Q: The target is a bacterial DUF2147 domain-containing protein, or possibly one domain of it, and the binder is a 74-residue minibinder.

Target sequence: MNKNTLLYILLLAPVWAFGQSGITGTWKTIDDETGEAKSIVDIYERNGNFYGKIVKLFRNPGQDPDPICGECPEDDPRYNKKVIGMEIIKDMKREGDKLVGGTVLKPDEGKIYNCKIWIEDGKLKVRGYWGFFYRTQTWLRVE

Starting binder: EEFDFEKHSIAEQLKAAEEHYEMILAMTKKQGKKNRKEIIKATEKFAKYLEKQPGEEAKELLKFVKKFIKEAKQ

This is the structural model for those sequences.
Amino acid sequence: MNKNTLLYILLLAPVWAFGQSGITGTWKTIDDETGEAKSIVDIYERNGNFYGKIVKLFRNPGQDPDPICGECPEDDPRYNKKVIGMEIIKDMKREGDKLVGGTVLKPDEGKIYNCKIWIEDGKLKVRGYWGFFYRTQTWLRVE
Amino acid sequence: EEFDFEKHSIAEQLKAAEEHYEMILAMTKKQGKKNRKEIIKATEKFAKYLEKQPGEEAKELLKFVKKFIKEAKQ
């Protein structure tokens, strides 16, 4: 009887969605010239890549509250689609603690930038490259 | 009004060029014809700016920038 007590039970950790202190989650985008919130973007993983969807726009009075991306490239599937609900961050790959190799679209311009994303002091850094030029925006986590 | 330059020091831009040149070039060559021409034209203006700047870092960055202009046109 007692010789059968060597029973190693592999304690499987419950499979949960752990709280996200990383890049995934909901972020408020900030206009780097005015300091005003522009949108809410949800960043998520799908099949090992990372994507970002606009879930809300902060519009001024008189602006179209539900715009389309008329400026998108005509050969892009997002052309003339609603901006709210649009996947503006696509095909990002994890490299260490950063996301690289994907793109970000600015729907009001219809321009697509190469993108790098990382966390710095609890804030999301989103860097767009356009040739030799780049701009880094800071987005704030929505709790 | 196409794309404002970020306010980066020449040293910061040189570091970015050293780390990411091949990515910058490859992604620029994948742009549509209009965007690629715009990037090249903006980069030519940047080269002229760098020619007026003192220091070794400006000279080194200018080498990357001139190389990029030539290769992005190919």

What is the site like?

A: It centers on target strands carrying the aromatic residues Y129, W130, F132, F133 and Y134. The binder meets them with an N-terminal loop and three helices. All structures and outcomes here are computed predictions, untested by experiment. Each design is built from and compared with the reference, meaning the best so far.

Q: What happens with K7E in the loop, A16V in helix 1 and F46Q in helix 2?

A: They are predicted to be tolerated, and the start remains the reference. V16 keeps target Y134 and adds Y129, while Q46 lies against target F133 as the phenylalanine does. E7 makes only glancing contact, and binder M23 and F64 lose their packing.

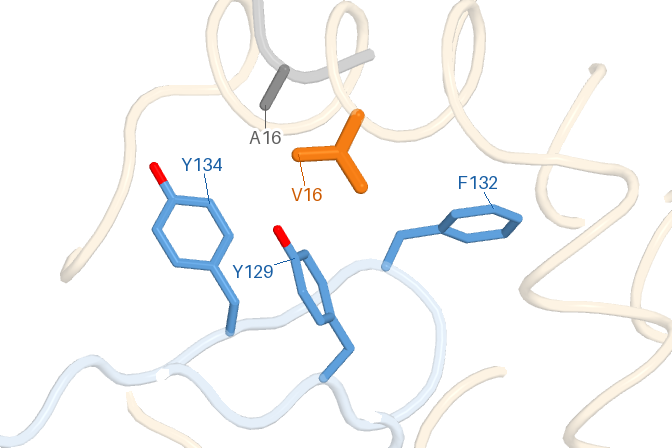
A16V near target Y129, F132 and Y134, with the old side chain gray, the new one orange and target residues blue. Each close-up shows one of several predicted models, with close polar atoms joined by dashes; the text goes by what most predictions agree on, which may be fewer bonds.

Q: And E6D in the loop, with H20L and T28I in helix 1?

A: Predicted binding is about the same, so none is kept. D6 stays against target R135 and adds a hydrogen bond to the T136 backbone. L20 packs more fully on target Y129, while position 28 loses a faint contact with target G131.

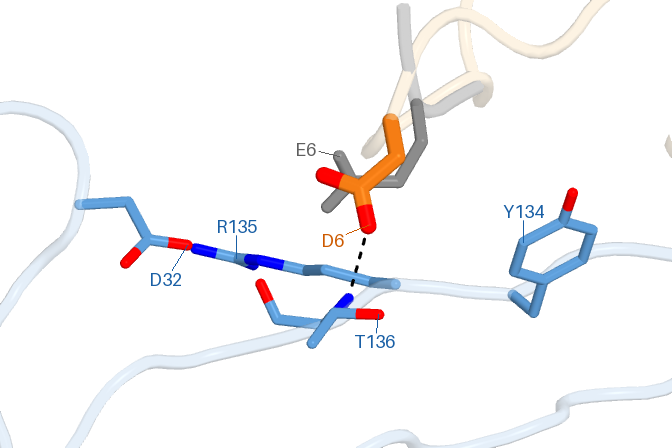
E6D beside target Y134, R135 and T136.

Q: What about F68Y alone, in helix 3?

A: It is expected neither to help nor to hurt, and the reference stands. Either ring rests on target F132, suggesting that the added hydroxyl contributes little.

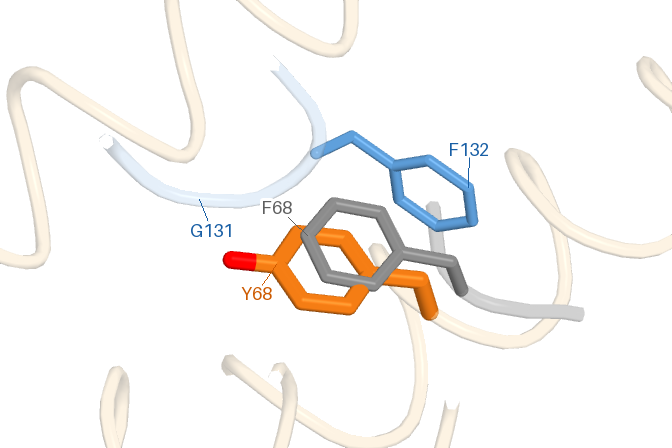
F68Y with target G131 and F132.

Q: How do F5I in the loop and A42Q and F46Y in helix 2 fare?

A: The modelled interface is about as good as before, and the reference stays. All three positions still contact target F133, which seems to accept varied neighbors. Binder Q31 and N35 gain packing on target W130 as E38 loses it.

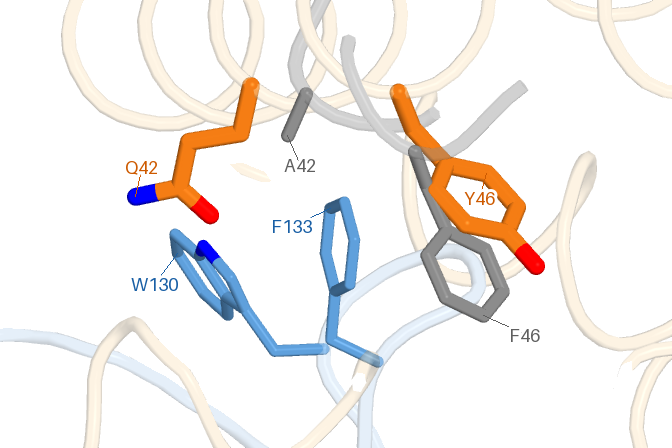
A42Q and F46Y near target W130 and F133.

Q: What of H8R in the loop, H20D in helix 1 and T43Q in helix 2?

A: They are predicted to be neutral and are not kept. D20 forms a salt bridge with target K116 and a hydrogen bond with Y129. Q43 bonds to the target backbone at W130 and F132, while R8 bonds to that of Y134 but loses the histidine's packing. New polar bonds may only repay the cost of shedding water.

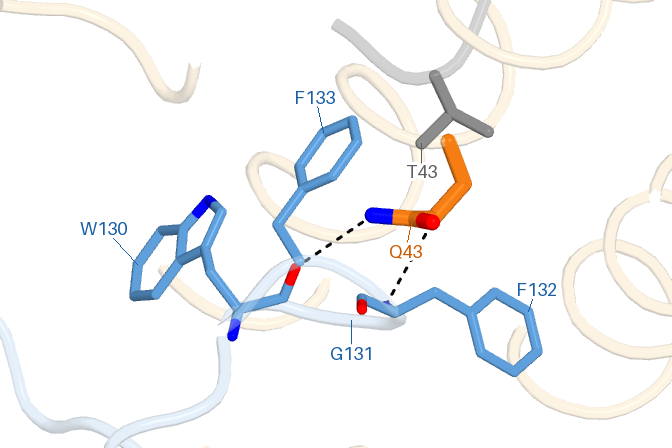
T43Q beside target W130, G131, F132 and F133.

Q: Suppose the changes are E6Y, M27Y in helix 1 and F64E in helix 3?

A: By the model, this design is about as likely to bind, leaving the reference unchanged. Where M27 touches target N114, Y27 also reaches I112, Y113 and W130. However, Y6 loses target R135 and E64 only grazes F132, so gains and losses may cancel.

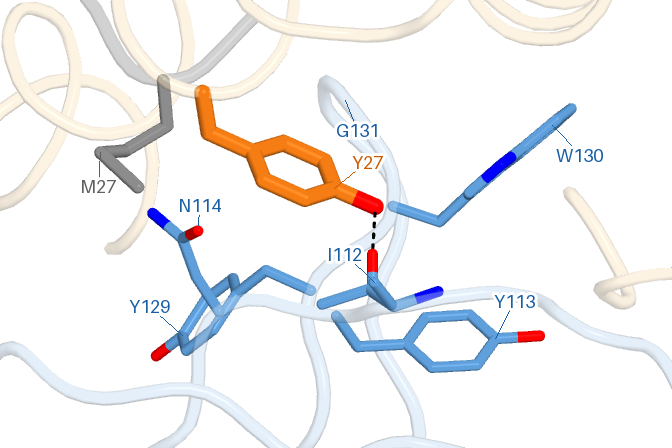
M27Y among target I112, Y113, N114 and W130.

Q: And F3L in the loop, with I24Q in helix 1 and F46M?

A: These are predicted to be tolerated, without displacing the reference. L3 trades target W130 for Y134 while keeping F133 and R135. Q24 moves from target G131 and F132 to Y129, and M46 covers F132 as well as F133, perhaps compensating.

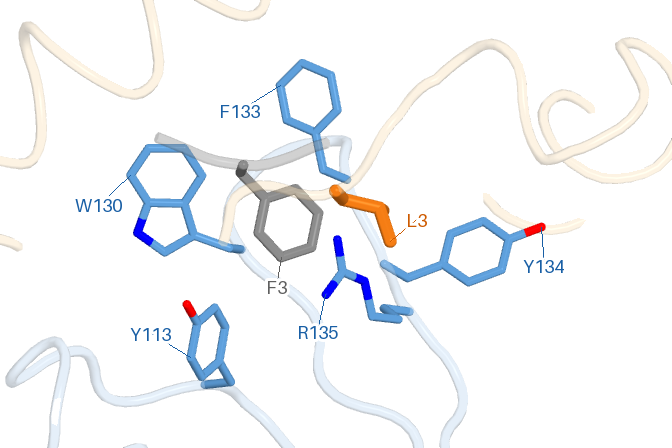
F3L near target W130, F133, Y134 and R135.

Q: What do E2N in the loop, A42P and F46I do?

A: They are expected to hurt and are dropped. The model cannot place this binder reliably, so its contacts are unknown. Asparagine cannot keep E2's salt bridge to target K111, and proline may distort helix 2 where it faces target F133, but neither effect is isolated.

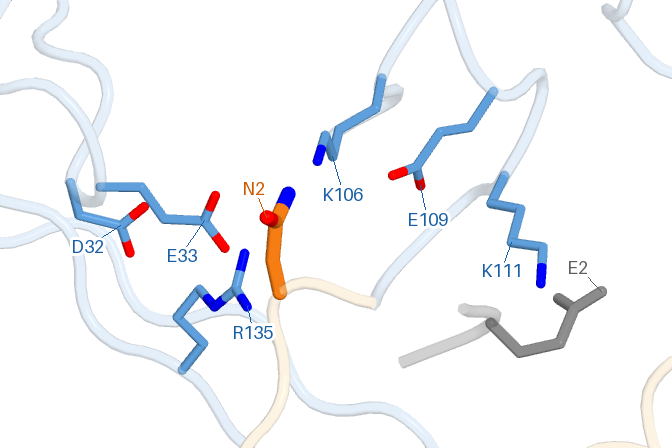
E2N laid onto the earlier pose, near target K106, E109 and K111.

Q: How about F3M, with E38V and F46R in helix 2?

A: The modelled interface deteriorates, so the reference holds. F3 sits against target W130, F133 and R135, whereas M3 merely brushes Y134. V38 loses the salt bridge to target K111 and most contact with W130. R46 still meets target F133, making the losses at 3 and 38 the likelier explanation.

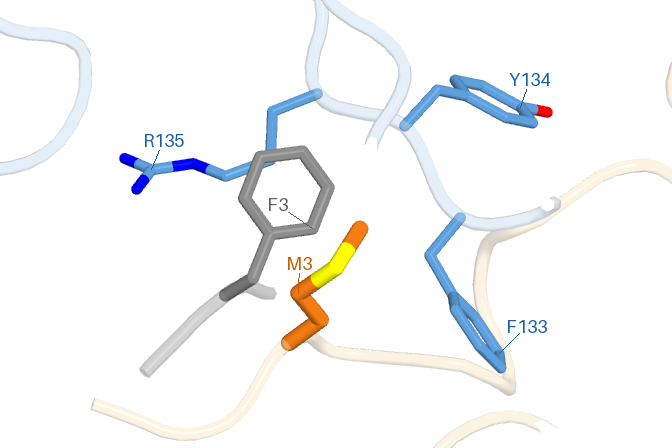
F3M with target F133, Y134 and R135, the old binder overlaid on the variant's pose.

Q: What comes of A42S, T43Q and F46Q, all in helix 2?

A: Together they are predicted to improve binding greatly, and this design becomes the reference. S42 exchanges alanine's packing on target F133 for a hydrogen bond to W130. Q43 settles against target G131, where threonine only skims F132 and F133, and Q46 retains F133. In helix 1, Q13, I24 and M27 gain contacts, though M23 loses one.

Polar side chains may suit this aromatic patch because they can both pack and form hydrogen bonds. T43Q and F46Q each appear in earlier neutral designs, but A42S is never seen alone, so the credit belongs to the combination.

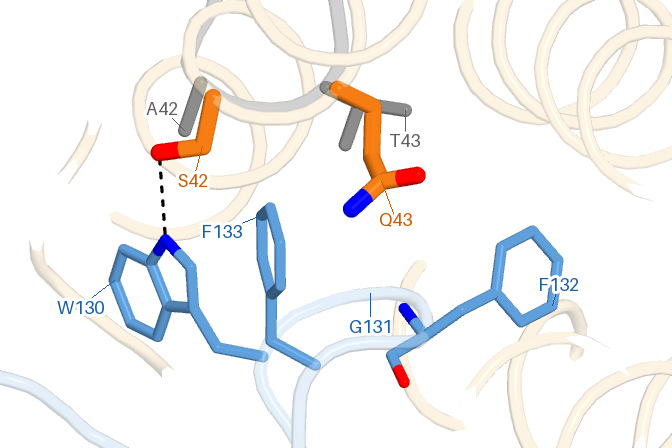
T43Q and A42S with target W130, G131, F132 and F133, the old binder overlaid on the variant's pose.

Q: From there, what about Y21F in helix 1, with K33D and Q46D in helix 2?

A: This set is predicted to be severely damaging and is discarded. No dependable binding arrangement emerges. In the reference, Y21 touches target F132, K33 has a backbone hydrogen bond with target D75, and Q46 touches target F133. Aspartates may be unwelcome beside an acidic loop and an aromatic ring, although Y21F could also contribute.

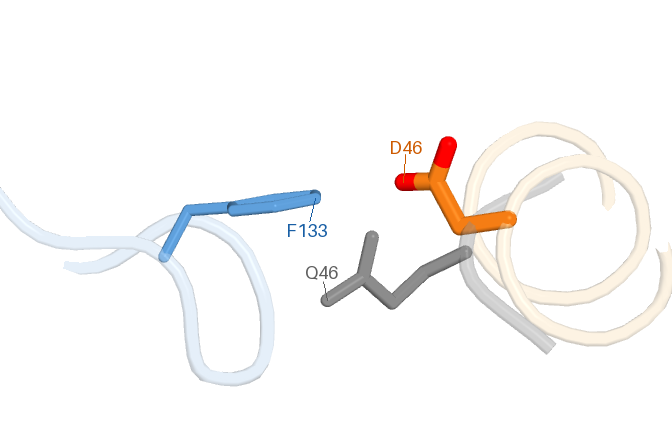
Q46D laid onto the earlier pose, beside target F133.

Q: And M27Q by itself?

A: It is predicted to be advantageous and joins the reference. Methionine contacts target G101, G102 and N114, and glutamine keeps G101 and N114. The contacts alone do not explain the gain, though an amide may better suit this polar edge of the site.

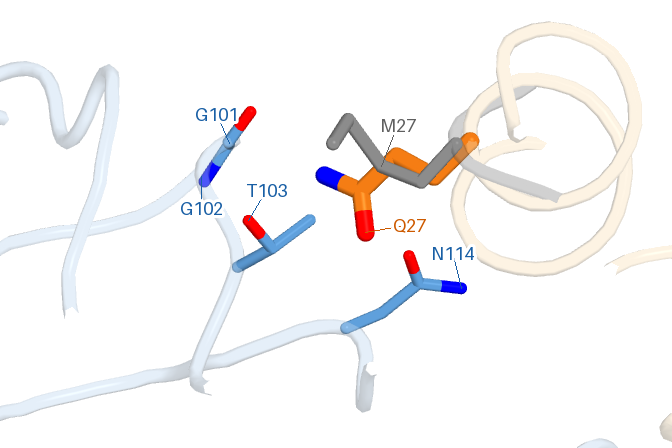
M27Q near target G101, G102, T103 and N114.

Q: What follows from F3E, Q31S in the loop after helix 1, and I39F in helix 2?

A: The design is far less likely to bind, by the model, and is set aside. Its placement is uncertain. In the reference, F3 lies against target Y113, W130 and F133, I39 also meets W130, and Q31 hydrogen-bonds to target N114 and the I112 backbone. A charge among rings, crowding at W130 or serine's short reach could each be responsible.

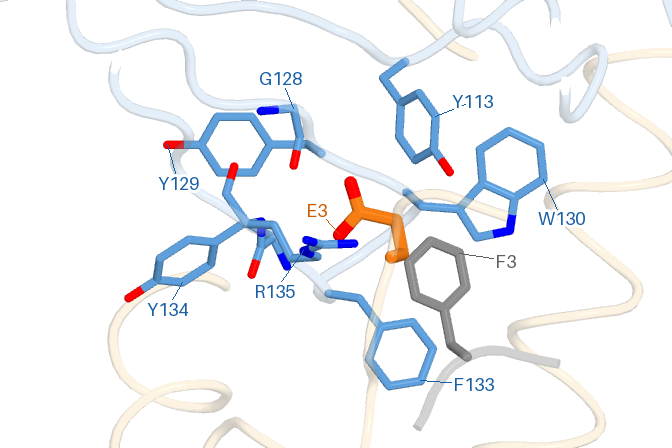
F3E laid onto the earlier pose, among target Y113, W130 and F133.

Q: How does the model treat E1D at the N-terminus, A17K in helix 1 and K34G in helix 2?

A: They are expected to hurt badly, and the reference is retained. The binder has no trustworthy docked position. E1 has no stable contact to lose, but A17 sits against target F132, where lysine may not fit. Glycine removes K34's salt bridge to target E74 and may loosen the helix.

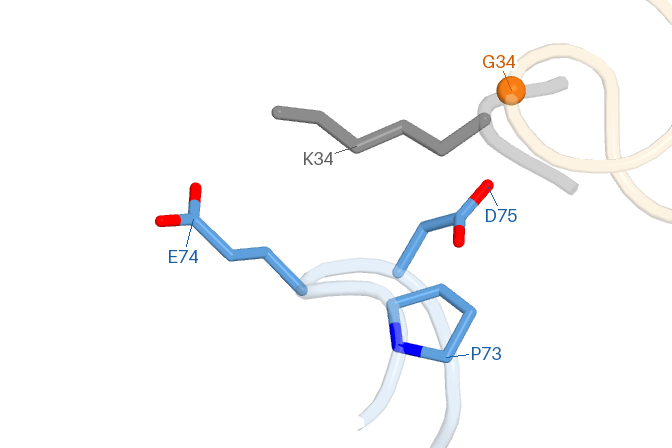
K34G beside target P73, E74 and D75.

Q: What does Q13R do alone, in helix 1?

A: It is predicted to impair binding sharply and is not kept. Glutamine packs against target F132 and F133, while arginine hardly reaches either. Binder E12, Q27 and F64 also lose contacts, suggesting that the longer, charged side chain disturbs the wider fit.

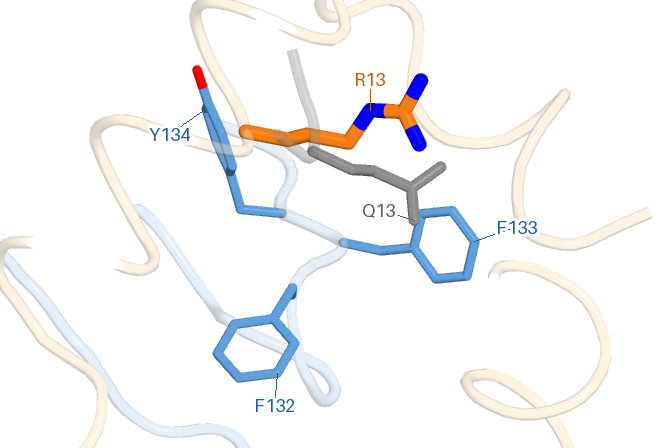
Q13R near target F132, F133 and Y134.

Q: And F3L on its own?

A: The modelled interface deteriorates, so F3 stays. Leucine holds none of the ring's contacts with target Y113, W130 and F133, and binder E12 and Q13 lose packing on target Y134 and F132, respectively. The same change is tolerated in the starting binder alongside I24Q and F46M, so its cost appears to depend on its surroundings.

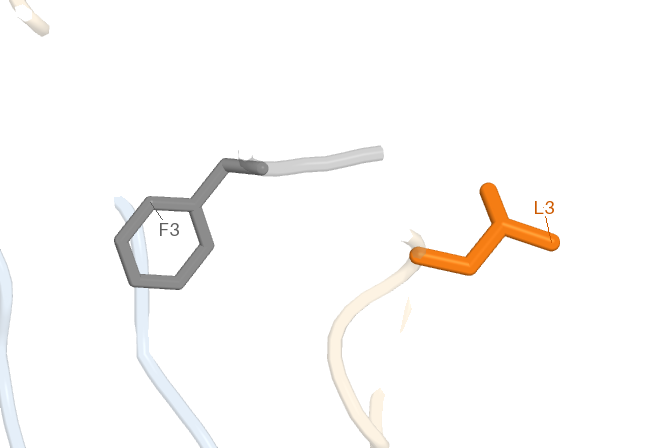
F3L, with the old binder overlaid on the variant's pose and no target residue close enough to draw.

Q: Which design is best overall?

A: The one carrying A42S, T43Q, F46Q and M27Q. It is predicted to bind far better than the start, with a confidently modelled interface.

Its sequence: EEFDFEKHSIAEQLKAAEEHYEMILAQTKKQGKKNRKEIIKSQEKQAKYLEKQPGEEAKELLKFVKKFIKEAKQ

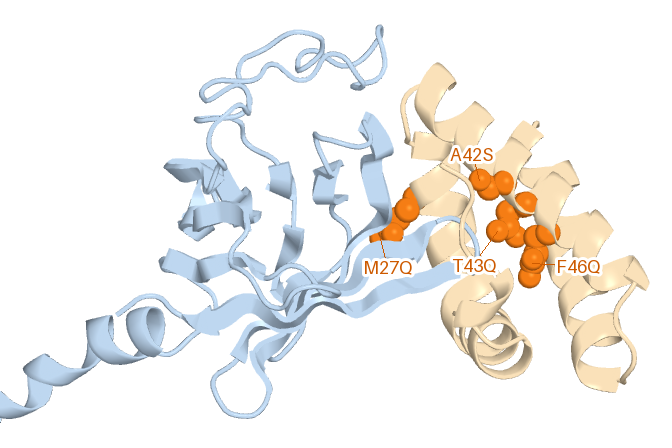
The whole final complex, with the target pale blue, the binder pale orange and side chains that differ from the start as orange spheres.

Q: What does this target want from a binder?

A: The predictions favor close packing around target W130, F132 and F133. Binder F3 spans target Y113, W130 and F133, and phenylalanine is preferred over leucine there in the best design. Binder A17, Y21, I24, F64, V65 and F68 give target F132 a largely hydrophobic surround, with tyrosine also accepted at 68.

They also favor neutral polar side chains at particular binder positions: S42, Q43 and Q46 as a set, glutamine over arginine at 13, and glutamine over methionine at 27. At the edge, binder Q31 and N35 bond to the target's I112 backbone, and K34 pairs with target E74.

The predictions argue against Q13R and F3L in this design. Less certainly, since these come in groups, they disfavor a charge at 3, 17 or 46, proline at 42 and glycine at 34. Extra hydrogen bonds or salt bridges are not enough to ensure better predicted binding.